# Substitutions in a minibinder against RecO

The target is the DNA repair protein RecO from an unclassified Candidatus Peregrinibacteria.

Target sequence: MRNATVNCIILGHKNFGESDKLIFLYSEKTGKIKAIAKGSRKINSKFTGHLETLNFCTVELYFGPRNIIITEIISATSHFKHHENLEKLTAVLEVAKITNQLLFETQTVENLLSLIKKTIQSINATDKPNLISTSYTIKLLDLNGLMPDLKETQTSLPEKYKKFFHFLQTRPYKEIARIKIEPQENHYIQTTVENILQL

Starting minibinder, 88 residues: LEYLKGLSAKEFLEKMMQRIKLVFKRGQDFEKPEEELKLIEENIEKHGGTKFGEPLIKLKKIFIDFVRTGDLDLKAMRELTKEVKEKS

Predicted structure:
Amino acid sequence: MRNATVNCIILGHKNFGESDKLIFLYSEKTGKIKAIAKGSRKINSKFTGHLETLNFCTVELYFGPRNIIITEIISATSHFKHHENLEKLTAVLEVAKITNQLLFETQTVENLLSLIKKTIQSINATDKPNLISTSYTIKLLDLNGLMPDLKETQTSLPEKYKKFFHFLQTRPYKEIARIKIEPQENHYIQTTVENILQL
Amino acid sequence: LEYLKGLSAKEFLEKMMQRIKLVFKRGQDFEKPEEELKLIEENIEKHGGTKFGEPLIKLKKIFIDFVRTGDLDLKAMRELTKEVKEKS
Repeated sequence: MRNATVNCIILGHKNFGESDKLIFLYSEKTGKIKAIAKGSRKINSKFTGHLETLNFCTVELYFGPRNIIITEIISATSHFKHHENLEKLTAVLEVAKITNQLLFETQTVENLLSLIKKTIQSINATDKPNLISTSYTIKLLDLNGLMPDLKETQTSLPEKYKKFFHFLQTRPYKEIARIKIEPQENHYIQTTVENILQL
Repeated sequence: LEYLKGLSAKEFLEKMMQRIKLVFKRGQDFEKPEEELKLIEENIEKHGGTKFGEPLIKLKKIFIDFVRTGDLDLKAMRELTKEVKEKS
């Protein structure tokens, strides 16, 4: 069985027995995959601090017959800066979770790593992190090829919201962060997105 | 952990939600989950008759599920966050 070095982003974690974690990661080489971090739940694990959600990592993988194993962490970089800010922390976690939810195993999405990095940077800088994470979800739906479902939903929407969804889908985060949105509009948009995702 | 003692129900909810989110983001476990749970249960006992009683019960469920699975129910956490803010 072969080893491979990949540049990836960590999307999430689950317990894997008493000593290990199952790590969800995305790389352009492998797409989204699950890999085991053996011993990561133990005190003094070599993985401590490196496999945080949305860290950009360079890792070595072993492709076993049933499981992929993370064997080495060559580098790890965190771009998120505001763990003390509850709304920003929530928004960045939602970016990770929606990415993990929408990608099929081994699926690749062109420019996804760059988009996630820009999203984290925008969440760091904004007073509207929830709007940025909503825009990310819409942009990812577009990149993931779900446009027919989104277009069908947009066809039934009032014209104001069709324009707003298109704006969130197509515009840079700097422009999106300037928008003023009323609570009832935010609720409608979020409910519509959740219905599209069947959450 | 000692800084969580003596907080109001609202302050406790906010601090605990932040702790859970951060532990999850880091891919970590609570070192002493039984002690964290005991604090949550003490807050339920103390504040169960207030407007924060039901939020505290929801926090307990989220905490237990996270400790068991290592995964965080972000929808439930988002709803709890909004509820705590609205009751302020």

All structures and binding effects described here come from computation, not from measurement.

1. True or false: Lys25Arg would outperform the starting design, our first baseline. False, the two are predicted to tie. In the binder's first helix, Lys25 forms a salt bridge with target Glu52, hydrogen bonds with Thr53 and rests against Phe80, Leu89 and Leu93. Arginine, also long and positive, keeps these contacts. It adds hydrogen bonds to target Ser78 and His83, but contacts slip elsewhere, and lysine stays.

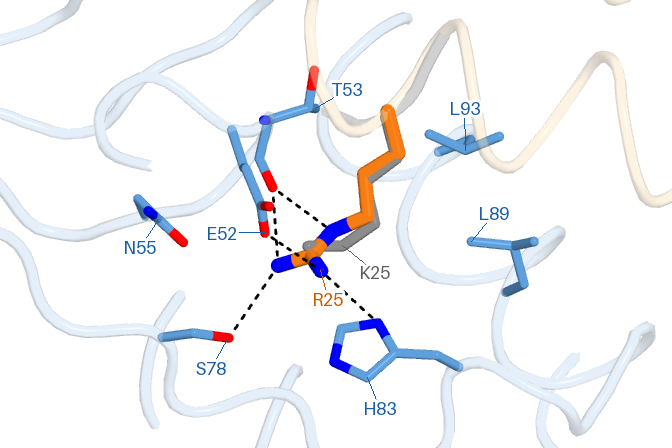
Lys25Arg, with the old side chain in gray, the new one in orange and target residues, including Glu52, Thr53 and His83, in blue. Dashes in these pictures mark polar contacts in a single prediction; the text goes by what most predictions agree on, which may be fewer bonds.

2. Does binding get worse or better with Leu74Phe? Better, the prediction says. Leu74, in the binder's fourth helix, lies against target Leu93, Glu94 and Lys97. Phenylalanine touches only Leu93 and Lys97, but its broad ring may cover their nonpolar parts more fully. Binder Phe24 also gains contact with target His13, while binder Asp71 loses its salt bridge to target Lys97. This variant becomes the baseline.

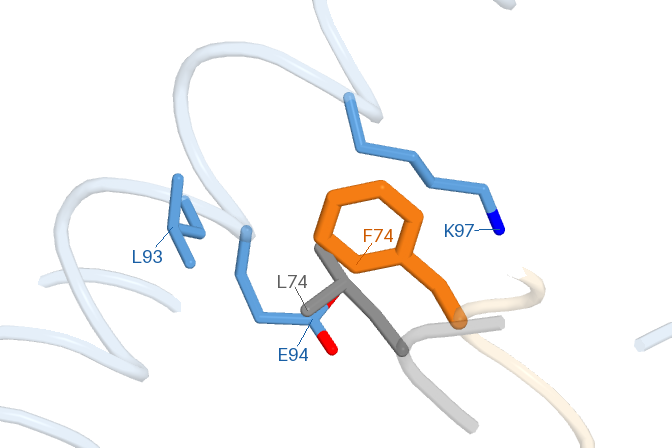
Leu74Phe beside target Leu93, Glu94 and Lys97.

3. What's the verdict on Asp71Glu? No real change in predicted binding. This binder loop residue leans on target Lys14 in either form, and the longer side chain carries the same charge without finding a new partner. The baseline keeps aspartate.

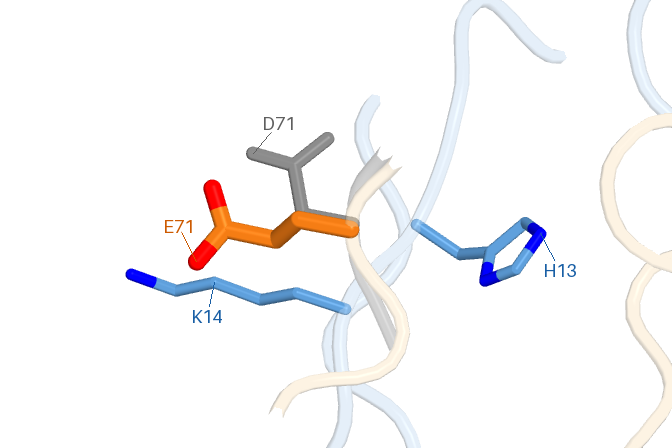
Asp71Glu with target His13 and Lys14.

4. True or false: the Gln18His variant binds less tightly than the baseline. False; computed binding is roughly equal. Gln18, in the binder's first helix, hydrogen bonds to the backbone of target Glu84 and touches Leu86. Histidine bonds to the backbone of target His83 instead and touches Glu84 and Leu86. It looks like an even trade, and glutamine stays.

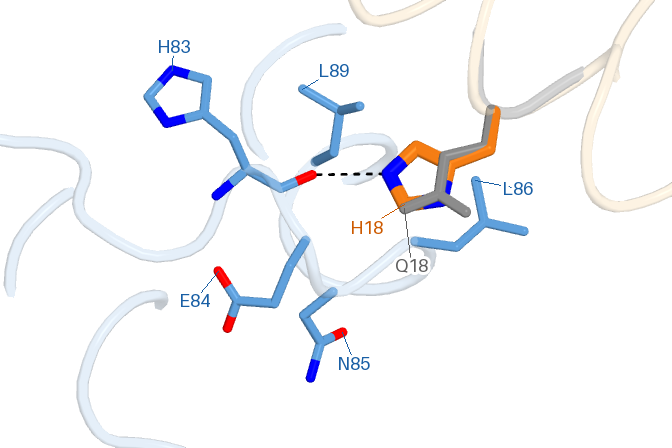
Gln18His near target His83, Glu84 and Leu86.

5. Is Gly70Asn likely to reinforce the interaction? No, it is predicted to undermine it badly. The backbone of Gly70, in a binder loop, hydrogen bonds to target His13. Asparagine engages target Asn15 instead, and binder Phe24 also lets go of target His13. The previous round loses those His13 contacts harmlessly, so the cause may lie in a loop shape that needs glycine's flexibility or small size. The substitution is dropped.

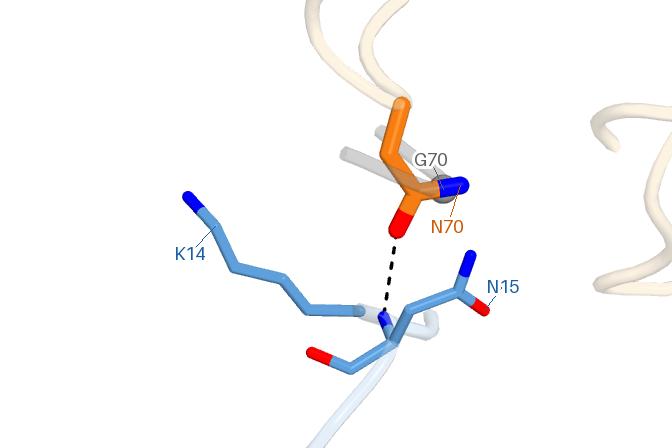
Gly70Asn alongside target Lys14 and Asn15.

6. True or false: Asp29Glu makes the binder weaker. False; its modelled binding barely shifts. From the loop after the binder's first helix, Asp29 forms salt bridges with target Lys21 and Arg41. Glutamate keeps only the Arg41 bridge, but binder Arg26 gains one with target Glu52, which may compensate. Aspartate remains.

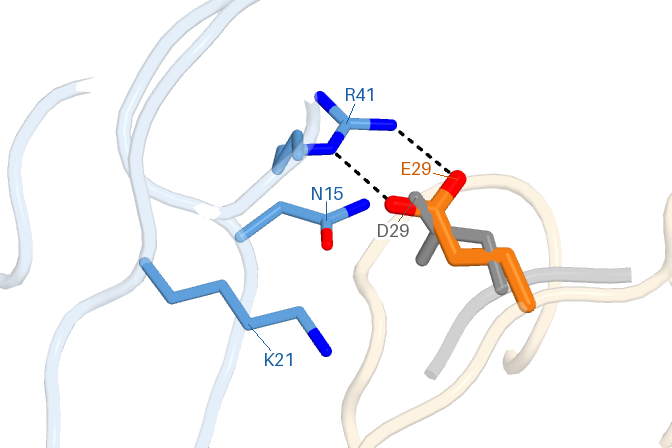
Asp29Glu with target Asn15, Lys21 and Arg41.

7. Would Phe24Met outperform the baseline? No, a tie is predicted. Phe24, in the binder's first helix, touches target Leu93 and His13, and its backbone hydrogen bonds to the latter. Methionine retains only the Leu93 contact, which suggests that nonpolar cover for this leucine is the more useful part of the job. Phenylalanine is kept.

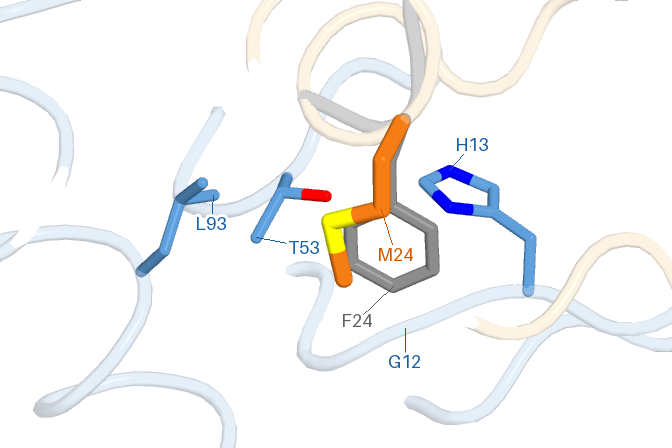
Phe24Met among target His13, Thr53 and Leu93.

8. Is binding better or worse with Gly27Lys? Much worse, by prediction. Gly27 sits in the loop after the binder's first helix and only grazes target His13 and Lys21. The lysine variant yields no reliable bound structure, so its contacts are unknown. There may be no room for a long side chain, or the turn may need backbone angles that favor glycine. The baseline stands.

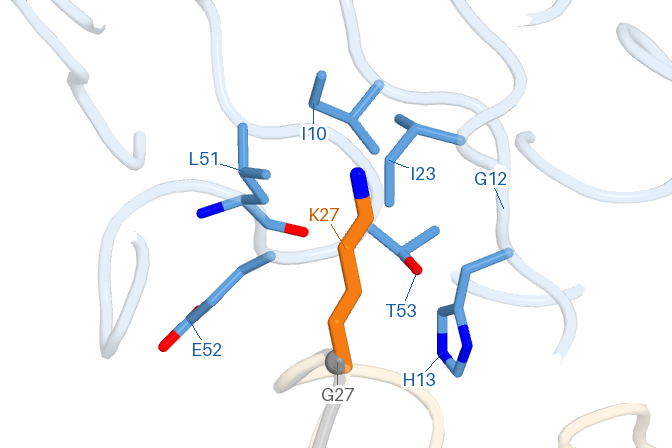
Gly27Lys laid onto the baseline's pose, near target His13, Ile23, Leu51 and Glu52.

9. What's the binding verdict on Phe74His? Very unfavorable: binding is expected to be far weaker. In the binder's fourth helix, Phe74 covers target Leu93 and Lys97, and with histidine the binder cannot be placed on the target with confidence. Both leucine and phenylalanine do better here, so the site probably needs hydrophobic bulk that a smaller, polar ring cannot supply. Phenylalanine stays.

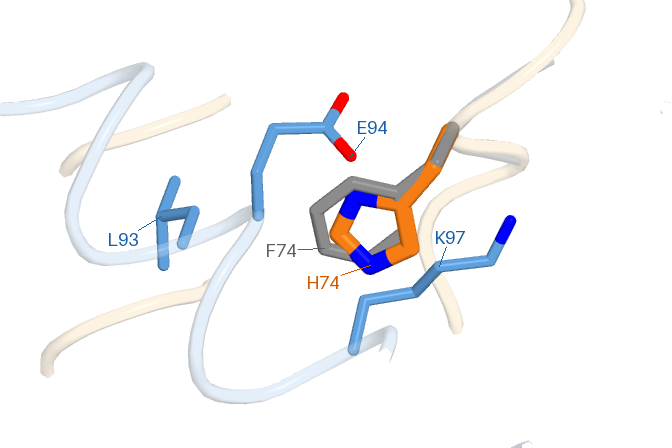
Phe74His overlaid on the baseline's pose, with target Leu93, Glu94 and Lys97.

10. True or false: the Gly70Val variant binds less tightly than the baseline. True, and by a large predicted margin. In this binder loop, valine gives up glycine's backbone hydrogen bond to target His13 and merely brushes Lys14, while the binder shifts on the target. A polar and a nonpolar replacement have now both fared badly, strengthening the inference that the loop needs glycine, which is retained.

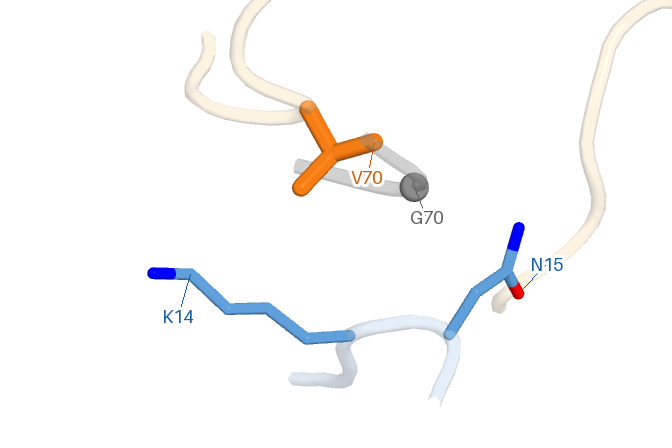
Gly70Val next to target Lys14 and Asn15.

11. Is the interaction likely to be reinforced by Arg68Glu? No, the prediction leaves it as is. Arg68, in the binder's third helix, hydrogen bonds to target Asn15 through its backbone, and glutamate does the same. A contact made by the main chain may explain why reversing the charge matters so little. The baseline keeps arginine.

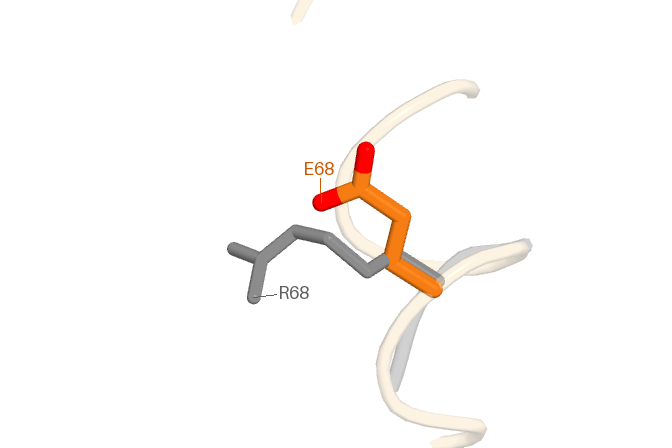
Arg68Glu, with no target residue close enough to draw.

12. True or false: Arg68Met makes for a weaker binder. True, it is computed to be weaker. At the same third-helix position, methionine loses the backbone hydrogen bond to target Asn15 and hardly meets that residue. Binder Phe24 and Gly70 lose their bonds to target His13 too. Perhaps a charged, water-friendly side chain of either sign holds this stretch in place better than a nonpolar one. Methionine is not carried forward.

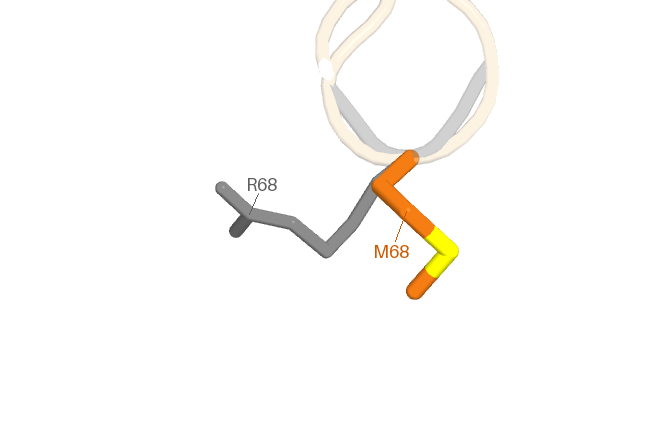
Arg68Met, with no target residue within drawing range.

13. True or false: Lys25Val would outperform the baseline. False, it is predicted to underperform. Valine keeps this first-helix position's backbone hydrogen bond with target Thr53 and its contacts with Leu89 and Leu93. It loses lysine's salt bridge to target Glu52, the side-chain contacts with Thr53 and all contact with His83. The short, branched side chain probably lacks the reach for this site, so lysine remains.

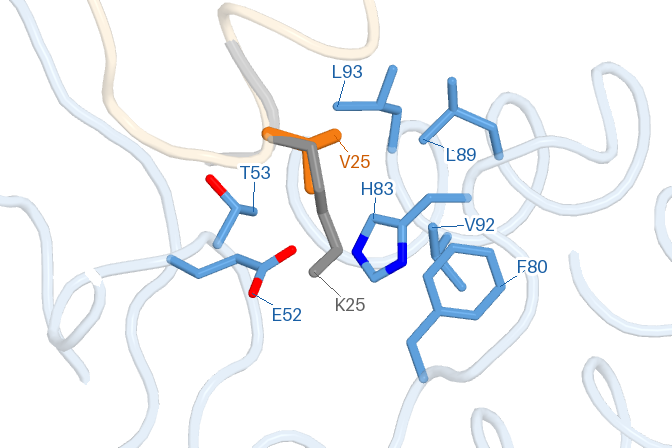
Lys25Val among target Glu52, Thr53, His83, Leu89 and Leu93.

14. Does Gln28Glu make binding worse or better? Worse, according to the prediction. In either form this binder loop residue scarcely reaches target Lys21, and the contacts do not explain the result. An extra negative charge beside binder Asp29 could unsettle the loop, but that is a guess. Glutamine stays.

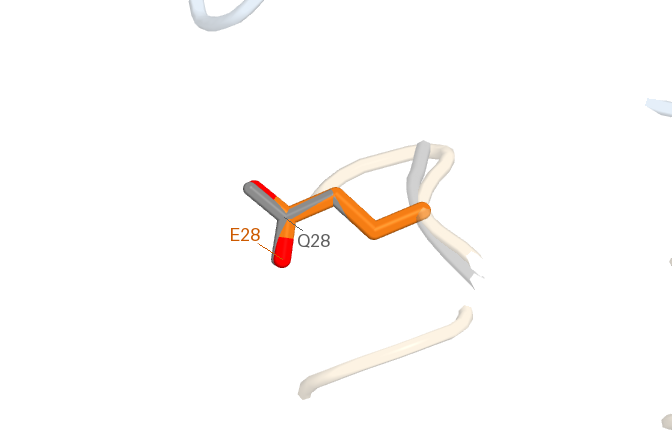
Gln28Glu, with no target residue near enough to appear.

15. What's the verdict on the binder's Lys21Leu? Favorable: stronger predicted binding. In the first helix, this lysine lies against target Leu89 and Leu93 and hydrogen bonds to Thr90. Leucine gives up that bond and nestles against all three, plausibly suiting a largely nonpolar surface better than a charged residue does. The binder also shifts, bringing its Glu14 and Met17 onto target Leu86 as its Gln18 moves off. This variant, which also carries Phe74, becomes the baseline.

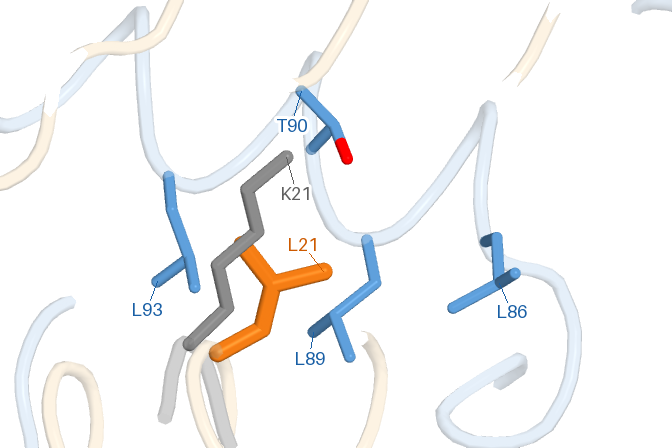
Binder Lys21Leu facing target Leu86, Leu89, Thr90 and Leu93.

16. True or false: the Lys25Met variant binds less tightly than the new baseline. False; modelled binding is about equal. Methionine loses the salt bridge to target Glu52, but keeps this first-helix position's backbone hydrogen bonds with target Thr53 and its contacts with His83 and Leu93. Together with arginine and valine, though those are tested on earlier baselines, this suggests that length matters more than charge here. Lysine is kept.

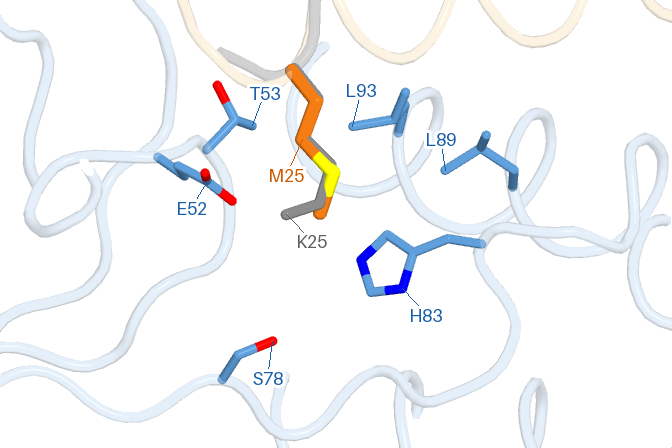
Lys25Met with target Glu52, Thr53, His83 and Leu93.

17. Is His47Phe likely to reinforce the interaction? No, it is expected to stay as it is. Position 47 lies in the binder's second helix, where neither side chain makes lasting contact with the target, so the added hydrophobicity presumably has no target surface to act on. The baseline is unchanged.

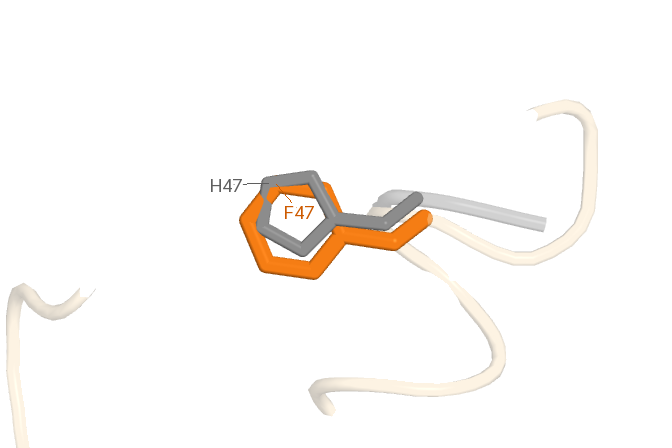
His47Phe, with no target residue close enough to show.

The best design is the one from round 15, carrying Leu74Phe and Lys21Leu. It is predicted to bind far better than the starting design, and its interface is modelled with confidence.

Final sequence: LEYLKGLSAKEFLEKMMQRILLVFKRGQDFEKPEEELKLIEENIEKHGGTKFGEPLIKLKKIFIDFVRTGDLDFKAMRELTKEVKEKS

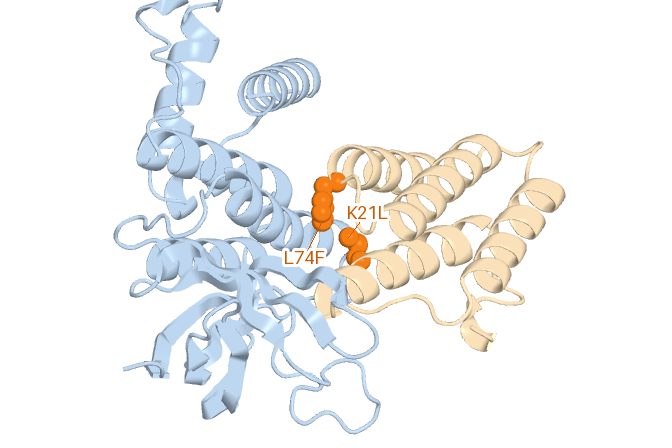
The final complex, with the target in pale blue, the binder in pale orange and the side chains from Lys21Leu and Leu74Phe as orange spheres.

What does RecO want from a binder? The predictions favor hydrophobic cover for the target helix that runs through Leu86, Leu89, Thr90, Leu93 and Lys97. Leucine at binder position 21 and phenylalanine at 74 provide it best among the residues tried, while either phenylalanine or methionine serves at 24. Binder position 25 favors a long side chain, such as lysine, arginine or methionine, that can reach target His83 and Leu93 while its backbone pairs with Thr53.

Salt bridges surround this patch in the final model: binder Lys25 and Arg26 with target Glu52, binder Asp29 with target Arg41, binder Asp71 with target Lys97, and binder Lys75, Arg78 and Lys85 with the acidic surface of target Glu194, Glu94 and Glu87. Their individual worth is mostly untested, and swaps that preserve charge bring no predicted gain.

The predictions also favor keeping glycine at binder positions 27 and 70, glutamine over glutamate at 28, and a charged residue over methionine at 68. They argue against shortening position 25 to valine, and most strongly against replacing either of those glycines or putting a polar ring at 74.